User: What surface does this 66-residue minibinder cover on its target, an X-Tfes XVIPCD domain-containing protein from Xanthomonadaceae?

Target: MRIDPPGHVGNALFHDAQRGVHAQDARAGRTPDQHSAQLSGSLASEMHAAGGQRIDAVMMSPDAARTFAVQGRVDDPAQLRVSMETMTAMNTPLEQSSQRVAENAARQSVALEQQQSQTQQQQQGARAMG

Starting binder: SREAQKADALFILLDIYRGEPMEGYELLTPELKKIVDEHKKEFKKVKNDKKKAKKLVKKHMKKVLQ

Structure prediction before any mutation:
Amino acid sequence: MRIDPPGHVGNALFHDAQRGVHAQDARAGRTPDQHSAQLSGSLASEMHAAGGQRIDAVMMSPDAARTFAVQGRVDDPAQLRVSMETMTAMNTPLEQSSQRVAENAARQSVALEQQQSQTQQQQQGARAMG
Amino acid sequence: SREAQKADALFILLDIYRGEPMEGYELLTPELKKIVDEHKKEFKKVKNDKKKAKKLVKKHMKKVLQ
Repeated sequence: MRIDPPGHVGNALFHDAQRGVHAQDARAGRTPDQHSAQLSGSLASEMHAAGGQRIDAVMMSPDAARTFAVQGRVDDPAQLRVSMETMTAMNTPLEQSSQRVAENAARQSVALEQQQSQTQQQQQGARAMG
Repeated sequence: SREAQKADALFILLDIYRGEPMEGYELLTPELKKIVDEHKKEFKKVKNDKKKAKKLVKKHMKKVLQ
């Protein structure tokens, strides 16, 4: 899975997810396959949508029905955690996950520009009062 | 697995702390359910005090990790 431009956080998220998913495969005695790659793409796109910049751990629920990606430690109250149904995530094509990351990046850029305009208006008012 | 059980319990404790819906409680071992149940009871007493609530969640996370 590749997201232009090179070095984009989505590319880093995919590689992080892939390490975590491969570790889960190894624990289960599985060889990574197309479902492992698709799961990795799904977790990367979900973490990207949540504003995450890295994945430090991939965990599965005890029945494997849900898969989690975590930025931070699993015991940190400030962690950023995302989850997906495992079967849905494993069956989502990589191209769809790549497109989702690109769309989320575009949406985040528009939202940031709008927020910056509103923050300038609020900061101007706050300076006048204080 | 045992690692998945502990992770699930930690996530439930964090979900309670954050005011999020709990998921996966029924998948826990009886031992881990007991820790979560204890937390829920104590959390009700401190949910309006952010410092005490944070200390409480950390206390029970340590119990999960023992």

Advisor: It covers strands bearing the target's Met59, Phe68, Val70 and Arg81, along with the loops around Pro62 and from Val74 to Gln79. The binder's first helix makes most of the contacts, while its third reaches the target's Asp75 and Pro77. The structures and the effect of each replacement are inferred from computed predictions, not measured. Each trial alters the template, meaning the best design so far.

User: The first trial is A4M, in the binder's first helix, where alanine rests against the target's Pro62. Is the variant predicted to retain less affinity than the template?

Advisor: Yes, it retains less, so the starting design stays. Methionine also meets Pro62, and the contacts do not explain the loss.

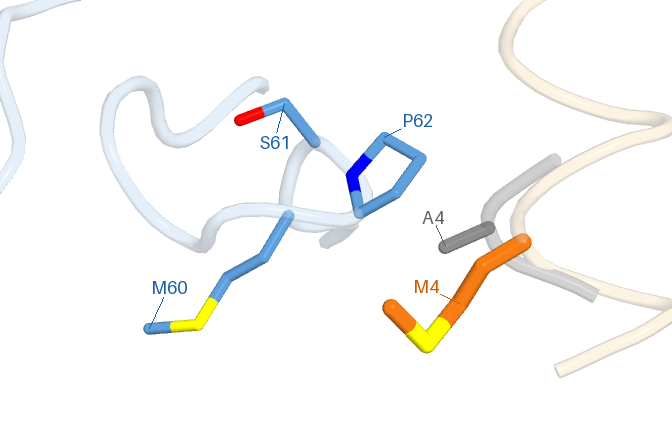
A4M beside the target's Met60, Ser61 and Pro62, with the old side chain gray, the new one orange and target residues blue. Here and below, any dashes link polar atoms that lie close in one sampled model; some don't hold up in repeat predictions, and the text doesn't count them.

User: Binder Asp8, a turn along that helix, also touches the target's Pro62. Is D8Q predicted to bind more tightly than the template?

Advisor: Yes, far more tightly, and it becomes the template. Glutamine still touches Pro62. Binder Phe11 gains a backbone hydrogen bond to the target's Arg81, and binder Arg18 no longer sits close to that like charge. Shedding a negative charge may help, since aspartate is costly to shield from water and this target loop carries the acidic Asp63.

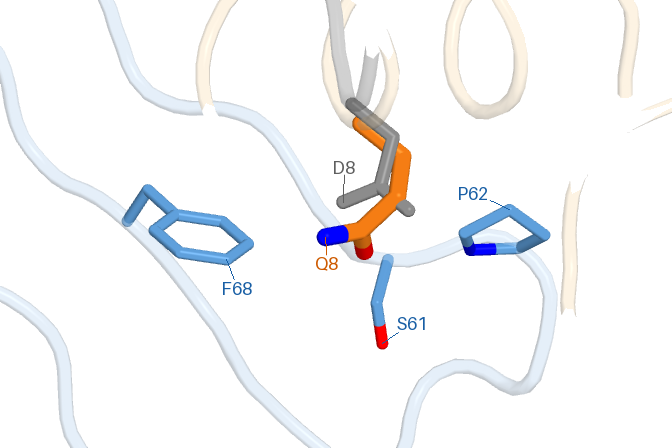
D8Q with the target's Ser61, Pro62 and Phe68.

User: Binder Arg18, in the first helix, hydrogen-bonds to the backbone of the target's Pro77 and Gln79. True or false: R18M weakens predicted binding.

Advisor: False; it barely shifts, and the template stays. Methionine loses those bonds and only grazes Pro77. New packing by binder Phe11 and Leu14 on the target's Val74 and Asp76, respectively, may compensate.

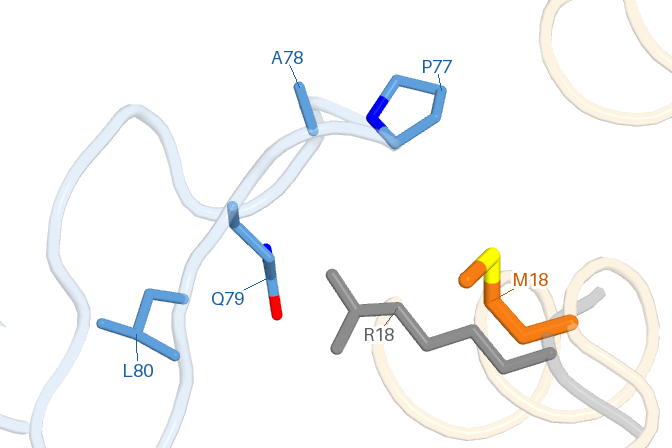
R18M beside the target's Pro77 through Leu80.

User: In the binder's third helix, Lys58 lies against the target's Pro77. Does K58V retain less predicted affinity than the template?

Advisor: No, about the same, so it is not kept. Valine preserves the contact. Binder Lys54 also reaches Pro77 and binder Glu20 forms a salt bridge with the target's Arg81, without evident benefit.

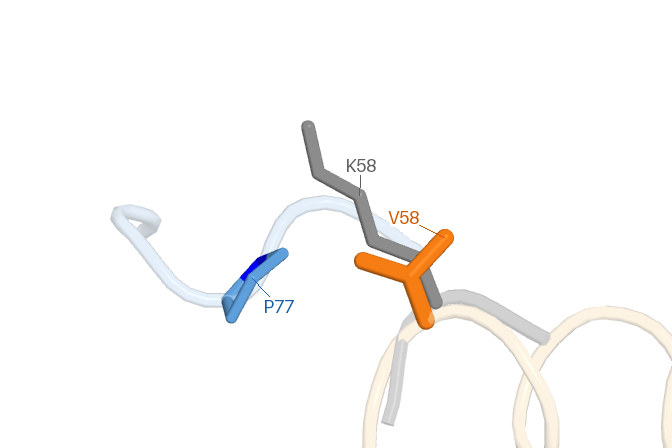
K58V beside the target's Pro77.

User: A4G removes the side chain of the binder alanine that touches the target's Pro62. Is binding expected to tighten?

Advisor: No, it is essentially unchanged, and alanine stays. Glycine only brushes the target's Met60 and Pro62, which suggests that alanine's methyl group contributes little.

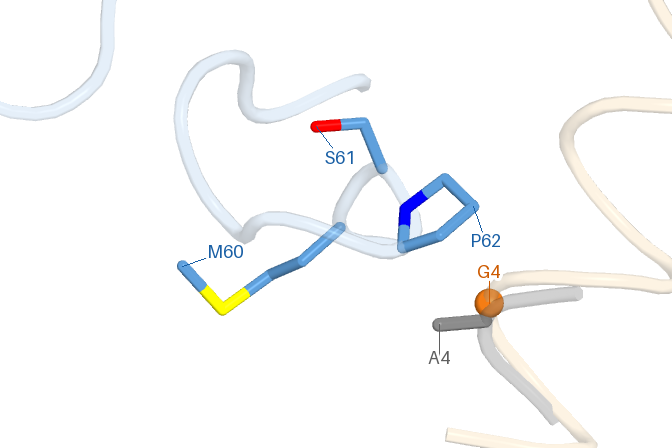
A4G with the target's Met60, Ser61 and Pro62.

User: Asp15, in the binder's first helix, forms a salt bridge with the target's Arg81. True or false: D15Y makes a weaker binder in the predictions.

Advisor: True, far weaker, and it is dropped. The variant cannot be placed reliably on the target, so its contacts are unknown. Losing the charge pair is a plausible cause, though tyrosine's bulk may also matter.

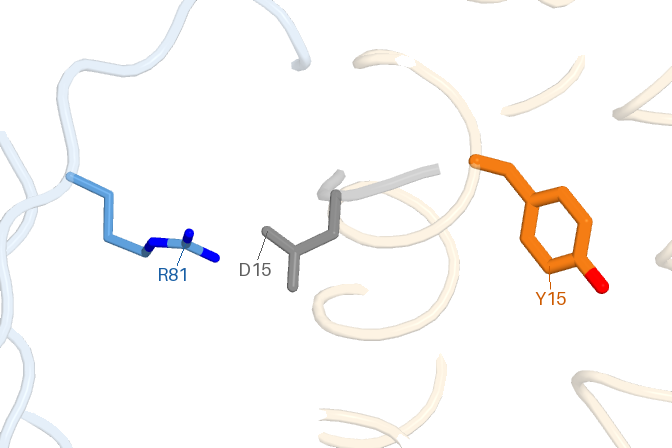
D15Y laid onto the earlier design's pose, beside the target's Arg81.

User: A4S adds a hydroxyl group where binder Ala4 touches the target's Pro62. Does it retain less predicted affinity than the template?

Advisor: No, about the same, so it is not kept. Serine touches Pro62 too, and binder Leu14 gains a contact with the target's Arg81. A small polar group seems to be tolerated here.

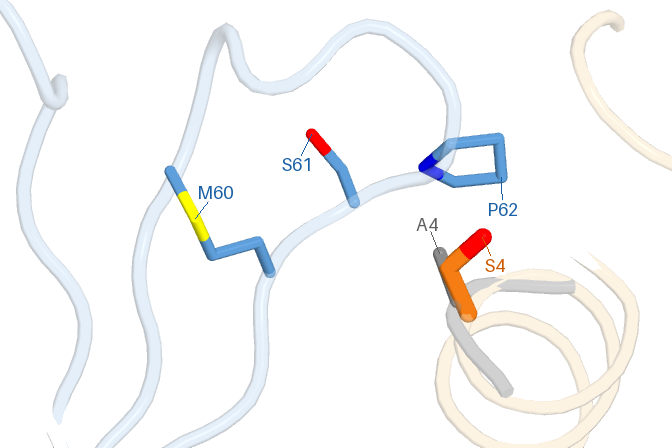
A4S beside the target's Met60, Ser61 and Pro62.

User: A4D puts a negative charge where binder Ala4 meets the target's Pro62. Is it predicted to bind more tightly?

Advisor: No, binding is essentially unchanged, and alanine stays. Aspartate keeps the Pro62 contact. The apparent penalty for an acid at binder position 8 does not extend to position 4, even though both touch the same proline.

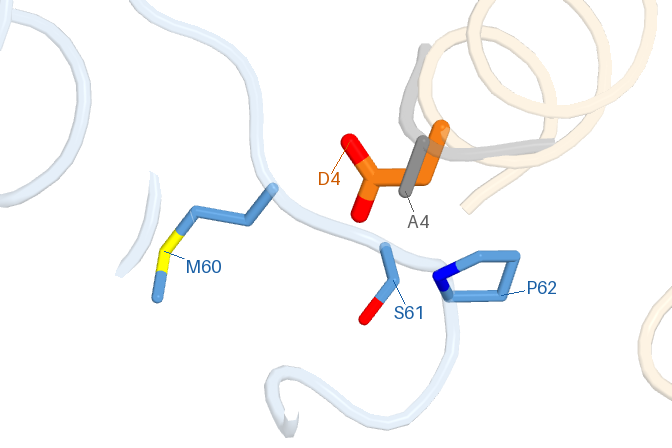
A4D with the target's Met60, Ser61 and Pro62.

User: K58R keeps the positive charge where the binder's lysine meets the target's Pro77. True or false: this replacement weakens predicted binding.

Advisor: False; it hardly moves, and lysine stays. Arginine meets Pro77 too. Lysine, valine and arginine all offer aliphatic carbons to the proline ring, which may be all this contact involves.

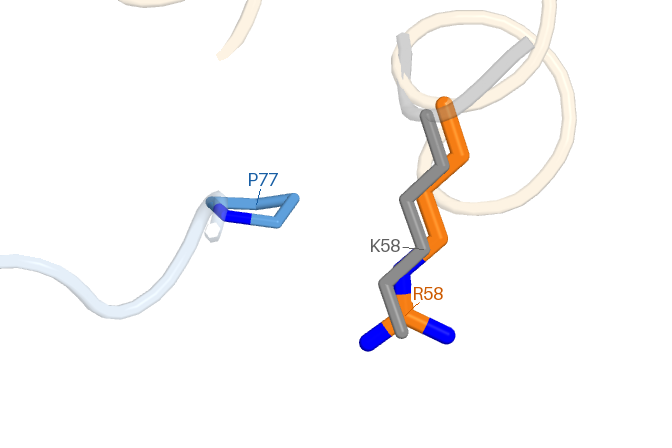
K58R next to the target's Pro77.

User: Binder Gln8 sits against the target's Pro62. Is the Q8L variant modelled to retain less affinity than the template?

Advisor: No, it retains about the same, so glutamine remains. Leucine keeps the Pro62 contact, while binder Phe11 loses its packing on the target's Met59 and its backbone bond to Arg81. That suggests the gain from D8Q owes more to removing aspartate than to that bond or to glutamine's amide.

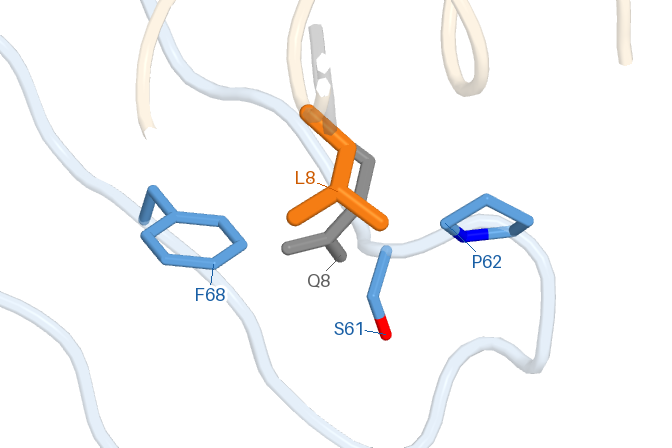
Q8L with the target's Ser61, Pro62 and Phe68.

User: A4M comes up again, now with Gln8 in the template and alanine still against the target's Pro62. Is this variant predicted to bind more tightly?

Advisor: No; this time binding is essentially unchanged, and the template stands. Methionine again touches Pro62. Its cost apparently depends on the neighbor at binder position 8, though the contacts do not show how.

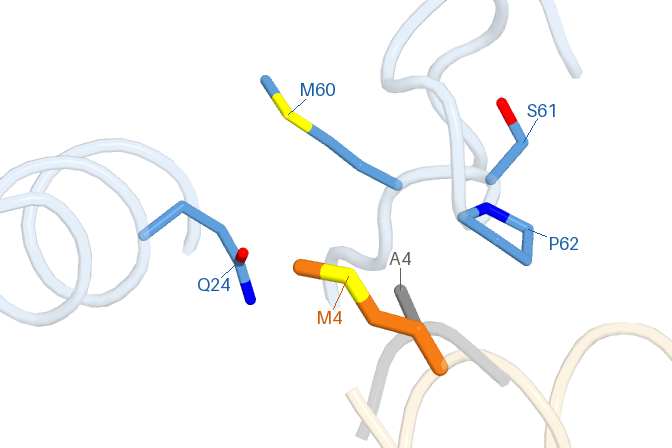
A4M beside the target's Gln24, Met60, Ser61 and Pro62.

User: Binder Met61, in the third helix, leans on the target's Asp75. True or false: M61H makes a weaker binder in the predictions.

Advisor: True, it becomes weaker and is set aside. Histidine still meets Asp75, but binder Val57 and Lys58 lose the target's Pro77. Those contacts also vanish with R18M at no cost, so they are unlikely to be the whole explanation. A rigid, polar ring may suit this loop less well than flexible methionine does.

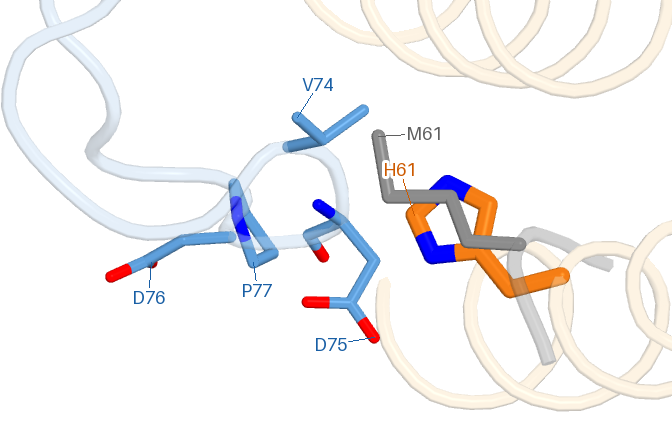
M61H beside the target's Val74 through Pro77.

User: Tyr17, in the binder's first helix, lies against the target's Pro77. Is Y17K predicted to retain less affinity?

Advisor: No, about the same, and the template stays. Lysine only skims Pro77, so the tyrosine ring's contact appears dispensable.

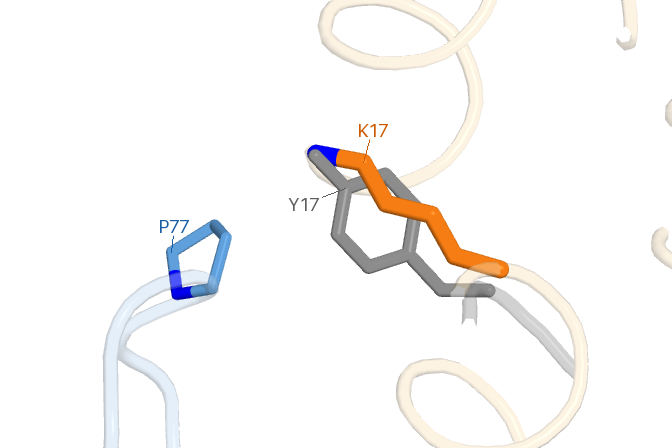
Y17K beside the target's Pro77.

User: Q8F puts a ring where binder Gln8 meets the target's Pro62. Is binding expected to tighten?

Advisor: No; it is weaker, and glutamine stays. Phenylalanine reaches the target's Ser61, Pro62 and Phe68, but binder Ala4 loses Pro62. Since leucine is tolerated, the larger ring may be nudging the helix out of place.

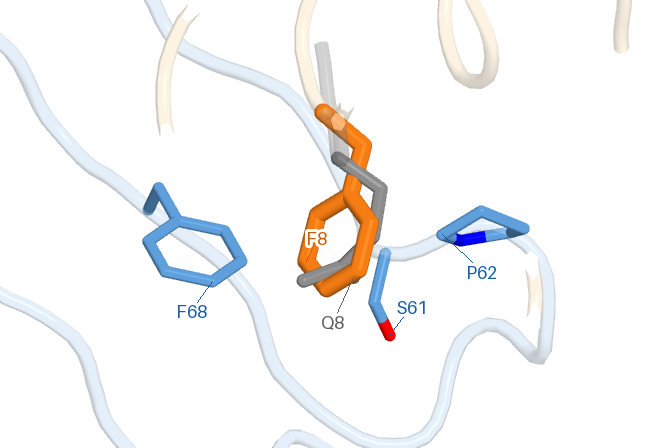
Q8F with the target's Ser61, Pro62 and Phe68.

User: M61G removes the binder side chain resting on the target's Asp75. True or false: it weakens predicted binding.

Advisor: True, and methionine stays. Glycine makes no lasting contact, and binder Lys58 and Leu65 lose the target's Pro77 and Asp75, respectively. Together with M61H, this suggests methionine helps hold the third helix against the loop.

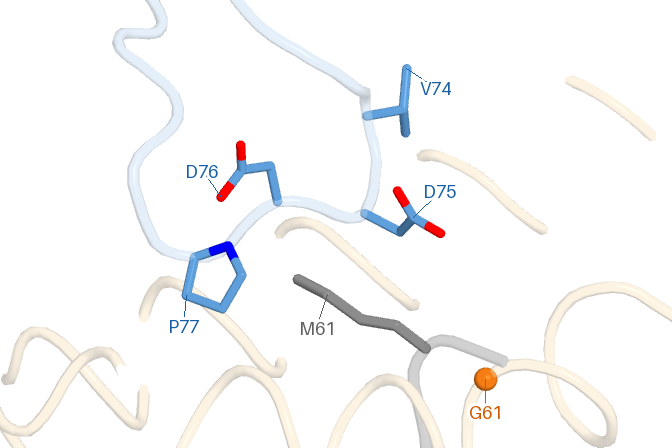
M61G beside the target's Val74 through Pro77.

User: A4W replaces the binder alanine at the target's Pro62 with tryptophan. Does it retain less predicted affinity?

Advisor: Yes, far less, and it is dropped. No reliable placement emerges. The site probably lacks room for a large, rigid ring, although flexible methionine can sometimes fit.

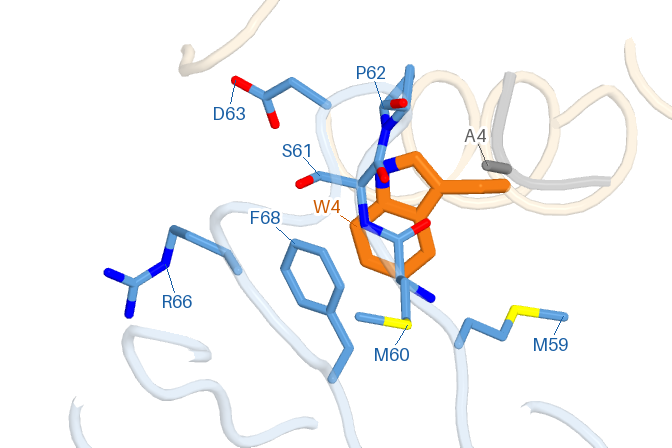
A4W laid onto the earlier design's pose, near the target's Met59, Pro62, Arg66 and Phe68.

User: Phe11, in the binder's first helix, nestles among the target's Met59, Phe68, Val70 and Arg81, with a backbone bond to Arg81. Is F11Q predicted to bind more tightly?

Advisor: No; binding is far weaker, and phenylalanine stays. Glutamine keeps the bond and touches Phe68 and Arg81, but loses Met59 and Val70. This largely nonpolar patch likely needs a large hydrophobic partner.

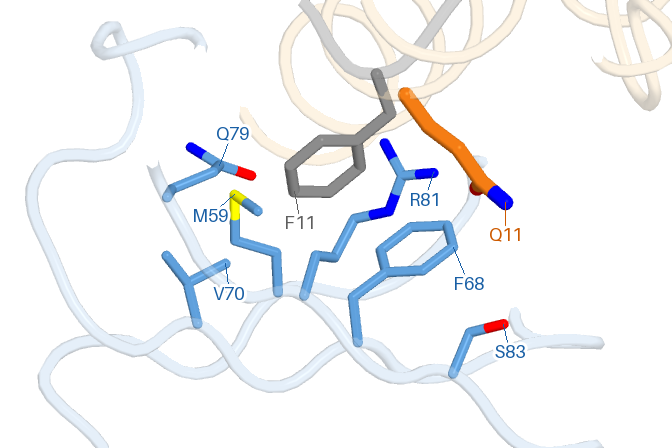
F11Q among the target's Met59, Phe68, Val70 and Arg81.

User: Binder Arg18 bonds to the backbone of the target's Pro77 and Gln79. True or false: R18S weakens predicted binding.

Advisor: False, predicted binding is stronger, and this becomes the template. Serine has no stable target contact, while binder Leu10 gains the target's Asp75 and binder Phe11 gains Val74. Methionine also removes the charge but brings no benefit, so serine's small size may be what lets the helix settle.

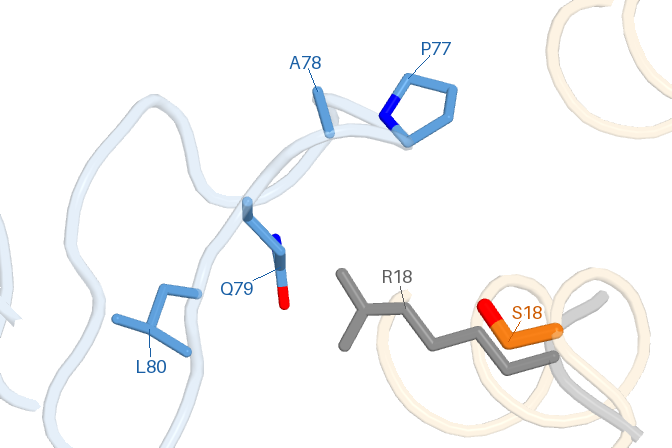
R18S beside the target's Pro77 through Leu80.

User: Which design is best overall?

Advisor: The one carrying D8Q and R18S, with a confidently modelled interface and far better predicted binding than the start: SREAQKAQALFILLDIYSGEPMEGYELLTPELKKIVDEHKKEFKKVKNDKKKAKKLVKKHMKKVLQ

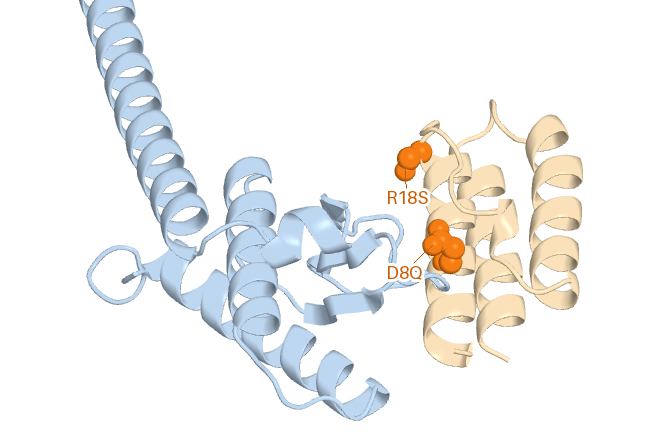
The final complex, with the target pale blue, the binder pale orange, and the D8Q and R18S side chains as orange spheres.

User: What does this target want from a binder?

Advisor: The predictions favor phenylalanine at binder position 11 on the target's hydrophobic strands, aspartate at 15 opposite the target's Arg81, and methionine at 61 against the target's Asp75 loop. They prefer a neutral, medium-sized side chain at 8 and a small one, serine, at 18. Positions 17 and 58 tolerate the replacements tried, and position 4 accepts several small residues. The predictions disfavor bulk at 4 (especially tryptophan), aspartate or phenylalanine at 8, glutamine at 11, tyrosine at 15, and histidine or glycine at 61.